# Tuning a nanobody against an ArsR family regulator

The target is a bacterial transcriptional regulator of the ArsR family, and the binder is a 121-residue nanobody. Every structure and binding outcome here is a computed prediction, not an assay result.

Target sequence: MGDQAIDTFRSCIPLFHALGDPARQDIILLLAETERLTVNEIADQSRLSRPAISHHLKILKDQGLVVTEQQGTKRFYSLTLEDSVSMLKKLISLVEETCM

Starting nanobody: QVQLVESGGGLVQAGGSLRLSCAASGFNSIAYDRYWYRQAPGKEREWVAAIDRLGTSTRYADSVKGRFTISRDNAKNTVYLQMNSLKPEDTAVYYCNVERGLPTLPDKSYWGQGTQVTVSA

Backbone model:
């Protein structure tokens, strides 16, 4: 595997870690169902506690998988997957070019 | 408001074809597996076809394999059932169903109102 592919794969490790948890996967799917939600709205639809949901949302936000918007006293979360999808496409392309 | 609306049913001669549609509104069904069921008069509702939330796995009841094809268009929030080589025993009300079973979220299931398919000899 070429050095470029290895470097790209290692750049994806935090993304794989963020996406590798069932709770975070479920939050992503819930946000895919509904345009935007607050922490309370997500927690109300989850078997997990509000602090656990807030923790998972921070992880997703730090990896650029969700964005926040403050509207009055409420903070809304929405999916923003474009950069993550682009990074995965780059990895797939490099693997195809160097390992196939 | 969450709704599933079937369409495309009707009267058709044996050997003919119909294409059923089930459009979802009031929610994005991307996290849901999609199902078709049917119920003939005097019979219990029976499963016909399934497609997973990714659209990569399809399953069919033995009675319809090779004749029916389920597909989904997530951009249109719609699932289809292409029914070919129809037989009189396919006569039934066809219902679409969506189900979400995820590890940390409550299960959810929604049903449409059904569409009549009648296949004449």

The site combines the target's helical residues P22, A23, D26, L29, L30, A32, E33 and Q45 with its loop residues S46, R47 and L48. The nanobody meets it through two binding loops, CDR1 and CDR3. Numbering runs sequentially along each chain rather than by an antibody scheme.

Each mutant is built on the incumbent, the best design so far, and compared with it. All substitutions are in the nanobody.

## 1. R34W and L105V

Our model estimates that R34W and L105V leave binding about unchanged. Position 34, in CDR1, makes no steady target contact either way. In CDR3, the shorter V105 still packs against the target's D26 and L30 but no longer reaches S46, and nearby contacts with Q45 and R47 lapse. The starting design remains the incumbent.

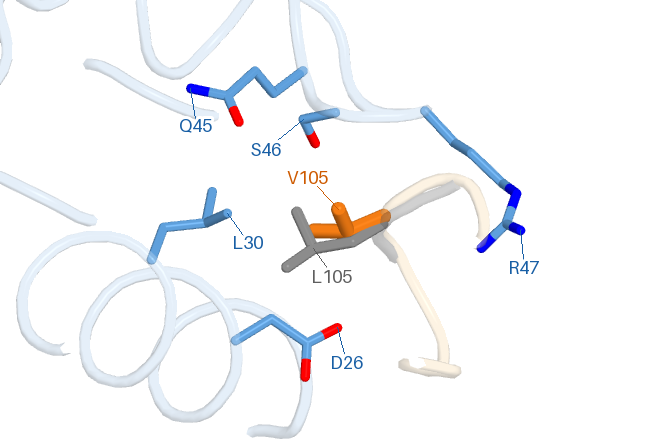
L105V near the target's D26, L30 and S46, with the old side chain gray, the new one orange and target residues blue. Only one of the repeated predictions is pictured each time, with dashes for its possible hydrogen bonds; the description keeps to bonds found in a majority of the models.

## 2. L102V and P103G

With L102V and P103G, association is predicted to be less favorable. In the incumbent's CDR3, L102 lies against the target's D26 and L29, and P103 against P22. The mutant cannot be placed confidently. Valine has less reach and glycine frees the backbone, so either could unsettle the loop.

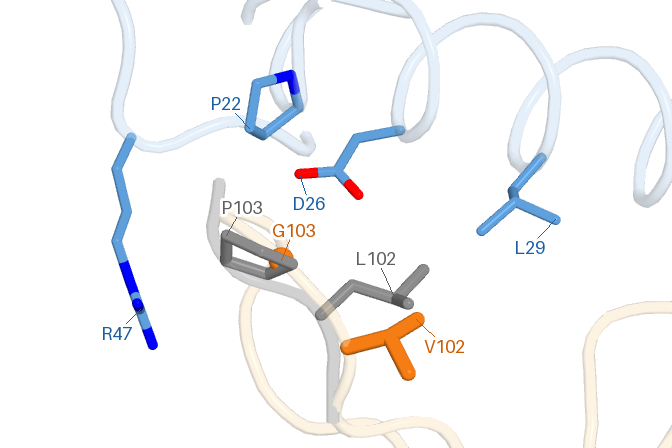
L102V and P103G beside the target's P22, D26, L29 and R47.

## 3. L102E and P103F

If L102E and P103F are applied, binding is expected to go down. Again, no reliable pose emerges. Glutamate would bring negative charge toward the target's acidic D26, while phenylalanine gives up proline's backbone constraint. Both are plausible costs, and neither substitution is kept.

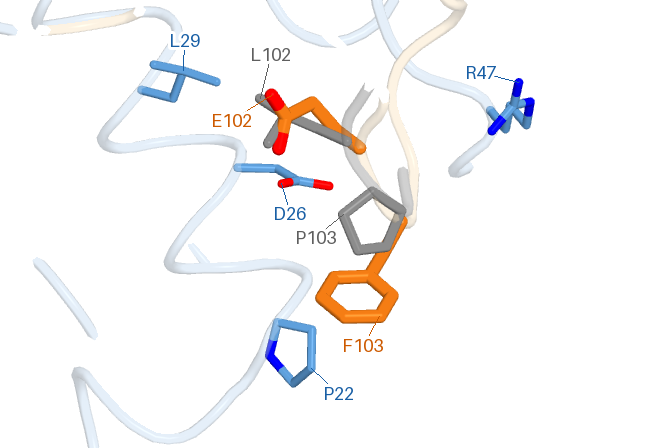
L102E and P103F with the target's P22, D26, L29 and R47.

## 4. D52N and P106V

The modeled complex suggests that D52N and P106V tighten binding. Position 52, in CDR2, stays off the interface. V106 keeps proline's packing against the target's Q45 and adds a backbone-to-backbone hydrogen bond with it, probably because valine has the amide hydrogen that proline lacks. The nanobody's R100 also gains a hydrogen bond to Q45, while P103 leaves the target's P22. Both substitutions enter the incumbent.

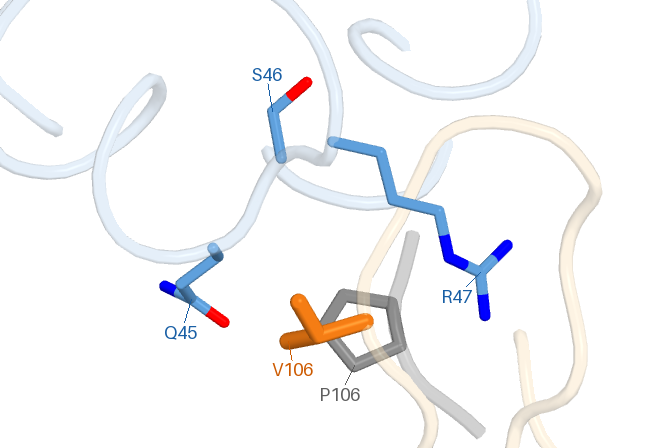
P106V beside the target's Q45, S46 and R47.

## 5. I30Q, T104W and L105V

With I30Q, T104W and L105V, the nanobody likely ranks far below the incumbent, and its pose is uncertain. The original T104 nestles against the target's A23 and L48, hydrogen bonding to D26 through its hydroxyl and to D26, S46 and R47 through its backbone. Tryptophan may disturb that network, though shortening L105 and making I30 polar beside the target's A32 could also contribute.

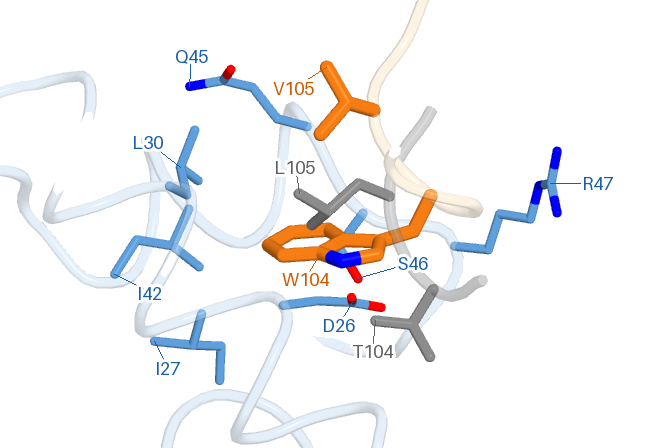
T104W and L105V among target residues including D26, L30, S46 and R47.

## 6. R100G, T104M and V106I

Our model estimates that R100G, T104M and V106I sharply diminish binding. No trustworthy pose results. Glycine cannot supply R100's salt bridge to the target's E33 or its hydrogen bond to Q45, and methionine lacks the hydroxyl that T104 offers the target's D26. These losses seem likelier causes than the extra carbon at 106.

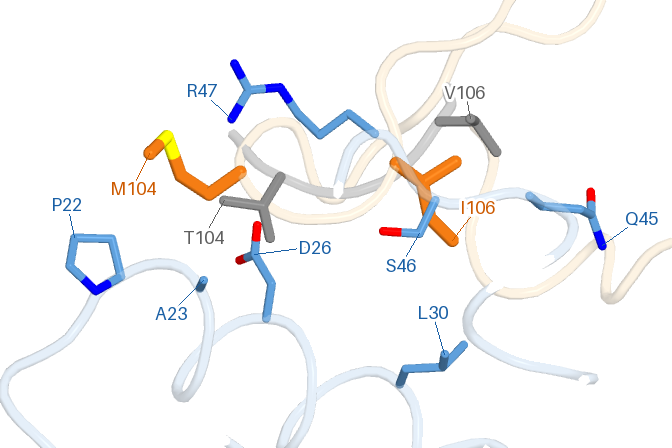
T104M and V106I near the target's A23, D26, Q45 and R47.

## 7. R34W and L105V

For the nanobody carrying R34W and L105V, now alongside N52 and V106, predicted association is favored over the incumbent. W34 has no steady target contact. V105 keeps the target's L30 and its backbone bond to R47 but gives up D26 and S46. Elsewhere, A31 settles against the target's L29 and T104 against P22.

This pair was neutral in mutant 1, so its effect appears to depend on the surrounding sequence. Both substitutions are carried forward.

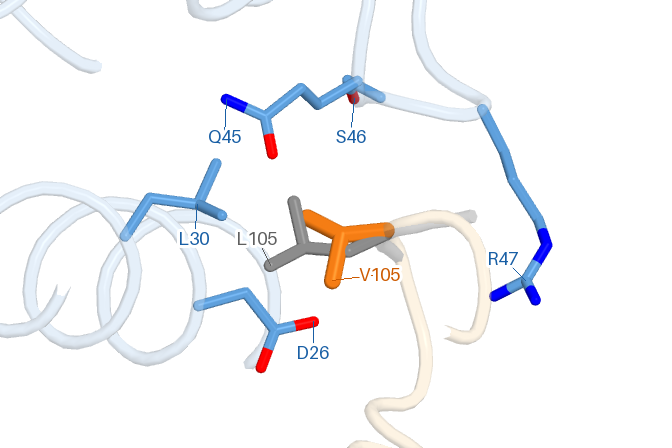
L105V with the target's D26, L30, Q45, S46 and R47.

## 8. N28Y and A31F

If N28Y and A31F are applied, predicted binding falls steeply. In CDR1, N28 packs against the target's E33 and shares a backbone hydrogen bond with it, whereas Y28 rests on A32 instead. F31 touches the target's L29 as alanine did, but R100 loses its bond to Q45. The added rings may push the nanobody out of position.

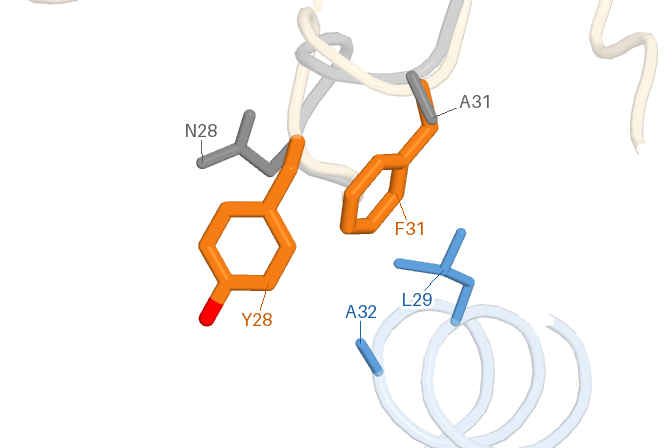
N28Y and A31F near the target's L29 and A32, with the old binder laid onto the new pose.

## 9. T104I and D107W

The modeling suggests that T104I and D107W greatly loosen binding, and it finds no convincing pose. Isoleucine is branched like threonine but has no hydroxyl for the target's D26. Tryptophan cannot replace the salt bridge from D107 to the target's R47. Losing both polar anchors may leave CDR3 poorly held.

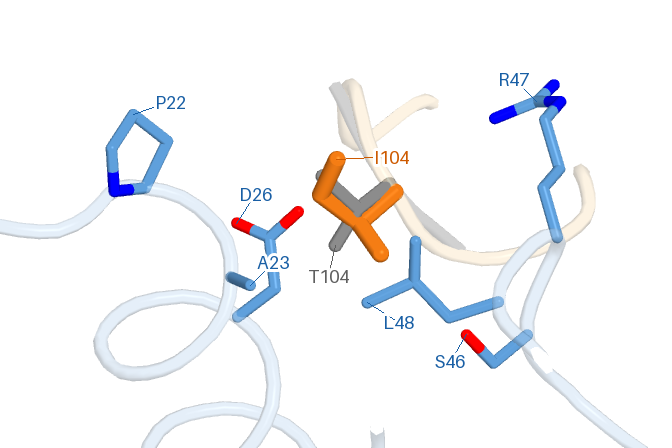
T104I among the target's P22, A23, D26, S46, R47 and L48.

## 10. L102E and D107A

With L102E and D107A, the nanobody is predicted to rank well below the incumbent. E102 keeps the backbone bond to the target's R47, but loses leucine's contact with L29 and puts its charge close to D26. A107 only grazes R47. The mutant seems to pay twice, adding a repulsion while removing a salt bridge.

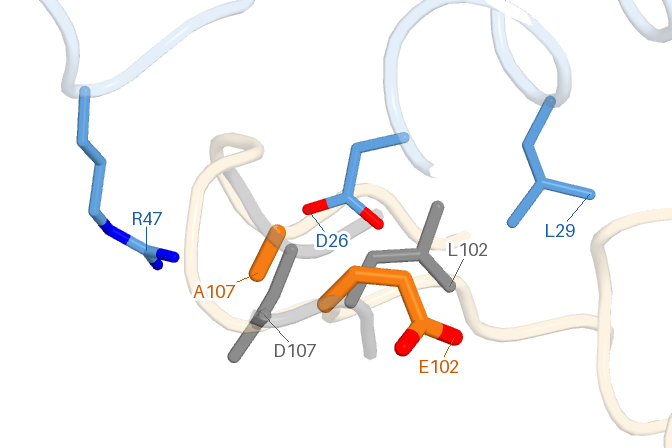
L102E and D107A beside the target's D26, L29 and R47.

## 11. L102S and V106I

Our model estimates that L102S and V106I weaken binding. S102 trades leucine's packing on the target's D26 and L29 for a hydrogen bond to D26, while T104 loses its backbone bond to D26 and its contact with P22. I106 holds the target's Q45 and also reaches S46. The new contacts apparently do not repay what is lost.

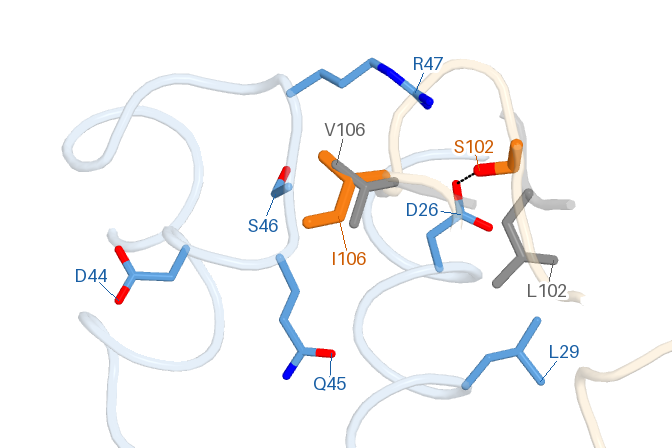
L102S and V106I near the target's D26, L29, Q45 and S46.

## 12. F27R and R100Y

With F27R and R100Y, predicted association is strongly disfavored. R27 swaps phenylalanine's packing on the target's E33 for a hydrogen bond to the A32 backbone. Y100 lies against the target's L30 and E33 and hydrogen bonds to E33, but the salt bridge is gone. In CDR1, N28 and A31 also lose their target contacts. A neutral hydrogen bond may be a poor substitute for the charge pair.

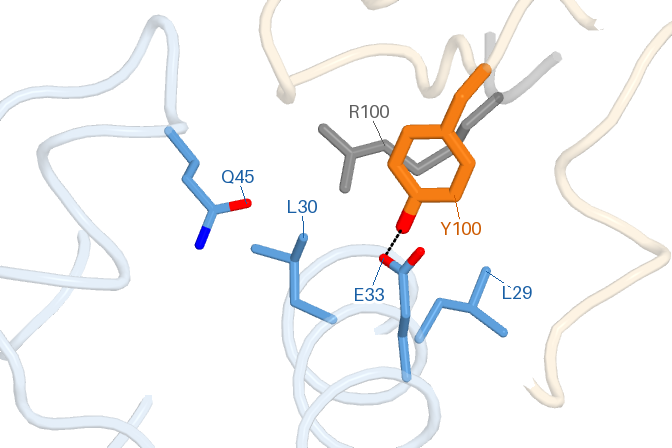
R100Y with the target's L29, L30, E33 and Q45.

## 13. T56D, G101R and V105L

If T56D, G101R and V105L are applied, binding is expected to rise. Neither position 56 in CDR2 nor 101 in CDR3 touches the target steadily, before or after. Restoring L105 recovers packing against the target's D26 and S46 while keeping L30. That is the visible gain, but leucine has not consistently beaten valine here, so the other substitutions may help indirectly. All three join the incumbent.

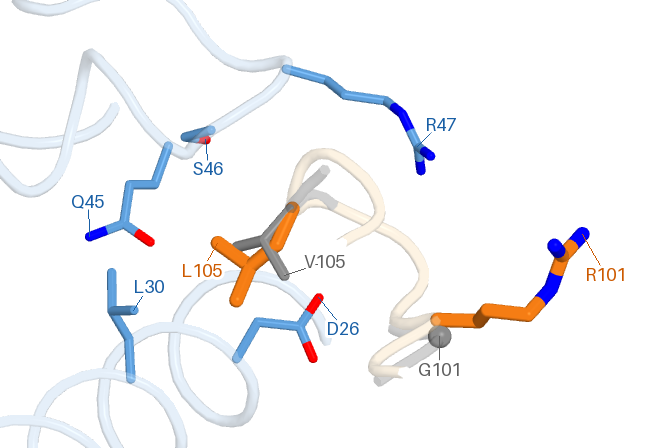
V105L and G101R, shown with the target's D26, L30, S46 and R47.

## 14. I30L and R100Y

The modeled complex points to much looser binding with I30L and R100Y. I30 only brushes the target's A32, and leucine makes no steady contact there. Y100 packs on the target's L30 and E33 without arginine's salt bridge or bond to Q45. N28's backbone bond and A31's packing disappear, as in mutant 12, hinting that R100 helps seat CDR1.

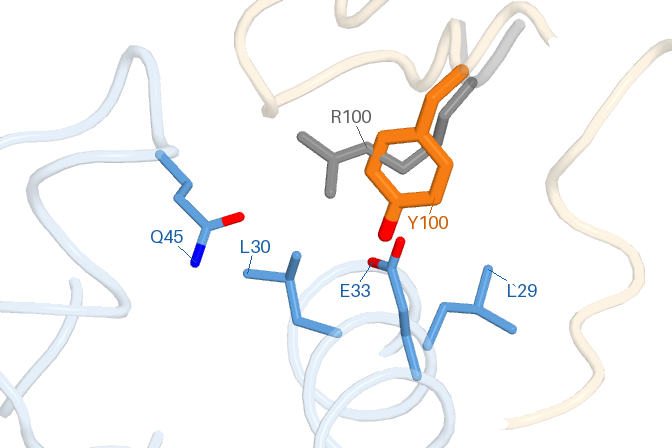
R100Y beside the target's L29, L30, E33 and Q45.

## 15. F27R, T104Y and D107A

With F27R, T104Y and D107A, the nanobody likely ranks below the incumbent. R27 merely skims the target's A32, E33 and E35, and A107 gives up the salt bridge to R47. Y104 keeps threonine's packing and backbone bonds but lacks its side-chain bond to the target's D26. A ring can therefore fit at 104 in the model, and the decline may reflect the combined polar losses.

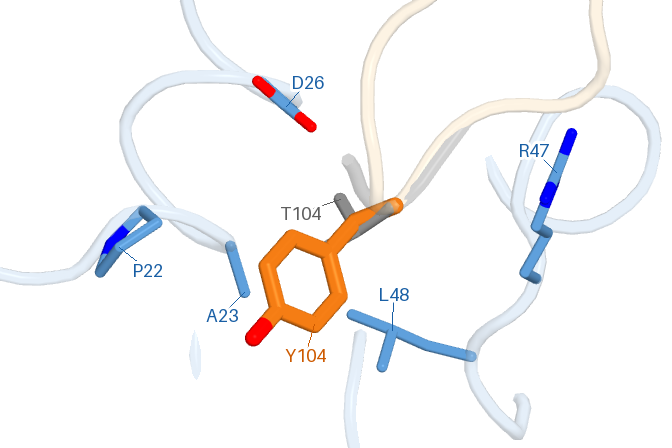
T104Y among the target's P22, A23, D26, R47 and L48.

## 16. A31K, R100Y and P103G

Our model estimates that A31K, R100Y and P103G cut binding substantially. The pose is unreliable, so any explanation is tentative. Lysine puts a long, charged side chain where alanine meets the target's hydrophobic L29, tyrosine forfeits the charge pair with E33, and glycine may loosen CDR3.

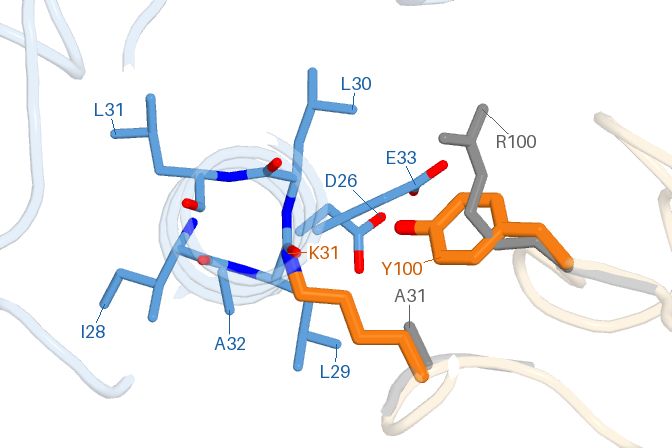
A31K and R100Y near the target's L29, L30 and E33, with the variant laid onto the earlier design's pose.

## 17. F27Q, L105Y and D107P

For the nanobody carrying F27Q, L105Y and D107P, association is computed to be far less favorable, with no dependable pose. Q27 lacks the ring that rested on the target's E33, and Y105 may crowd the space by D26, L30 and S46. P107 constrains the backbone and has no charge to offer the target's R47. Their separate effects are unknown.

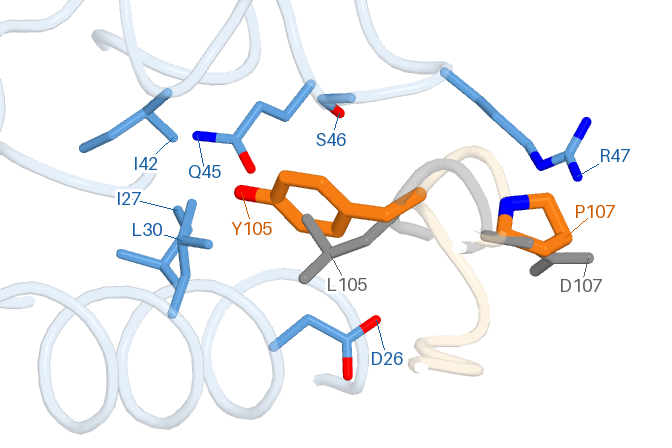
L105Y and D107P near the target's D26, L30, S46 and R47.

## 18. F27V and V106I

If F27V and V106I are applied, predicted binding drops. The smaller V27 hardly reaches the target's E33, and A31 slips off L29. I106 preserves valine's contacts with the target's Q45 and adds S46, so a weakened CDR1 contact looks the likelier cause.

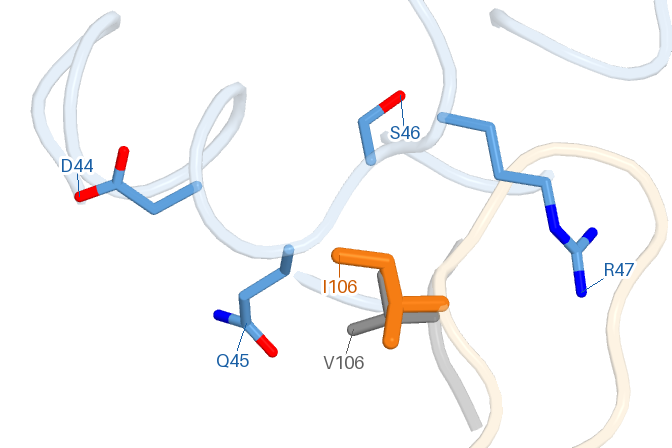
V106I beside the target's D44, Q45, S46 and R47.

## 19. F27Y and L102G

The model suggests that F27Y and L102G loosen binding considerably. Y27 extends its packing from the target's E33 to T34 and E35. G102 keeps the backbone bond to the target's R47 but has no side chain to cover D26 and L29. Neighboring contacts also shift, and the missing leucine probably outweighs tyrosine's wider reach.

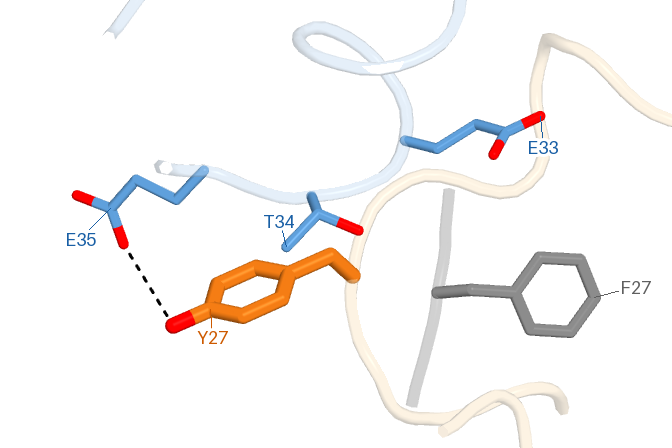
F27Y with the target's E33, T34 and E35.

## The final design

The best design is mutant 13, which carries R34W, D52N, T56D, G101R and P106V, with leucine back at 105. It is predicted to bind far better than the start, with moderate confidence in the interface. Only V106 among these changes touches the target steadily, and contacts do not explain what the others contribute.

Final nanobody: QVQLVESGGGLVQAGGSLRLSCAASGFNSIAYDWYWYRQAPGKEREWVAAINRLGDSTRYADSVKGRFTISRDNAKNTVYLQMNSLKPEDTAVYYCNVERRLPTLVDKSYWGQGTQVTVSA

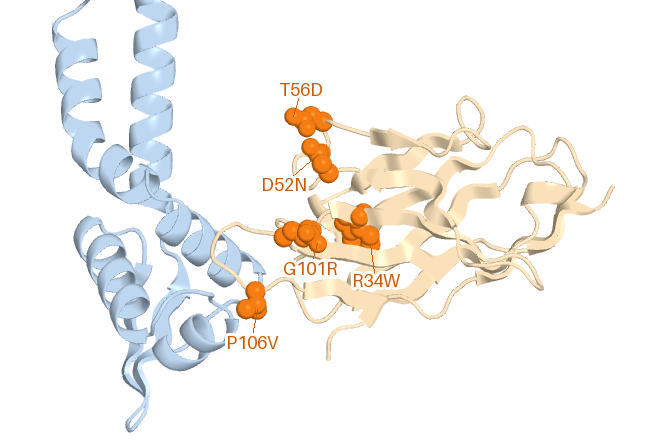
The final complex, with the target pale blue, the nanobody pale orange and side chains that differ from the start as orange spheres.

## What this target wants

The predictions favor a CDR3 whose backbone hydrogen bonds to the target's D26 and Q45 to R47, flanked by complementary charges: R100 for the target's E33 and D107 for its R47. Between them, they favor leucine at 102 to cover the target's L29, proline at 103, and threonine at 104 to offer D26 a hydroxyl. An aliphatic leucine or valine suits 105, against the target's L30, and valine at 106 allows the backbone bond to Q45.

In CDR1, the modeled interface prefers F27, N28 and Y32 around the target's E33, with a small A31 against L29.

The predictions disfavor shrinking or acidifying 102, replacing T104, removing either salt bridge, and adding bulk at 28 and 31. Because substitutions were always tried in groups, these preferences are inferences, firmest where several mutants agree.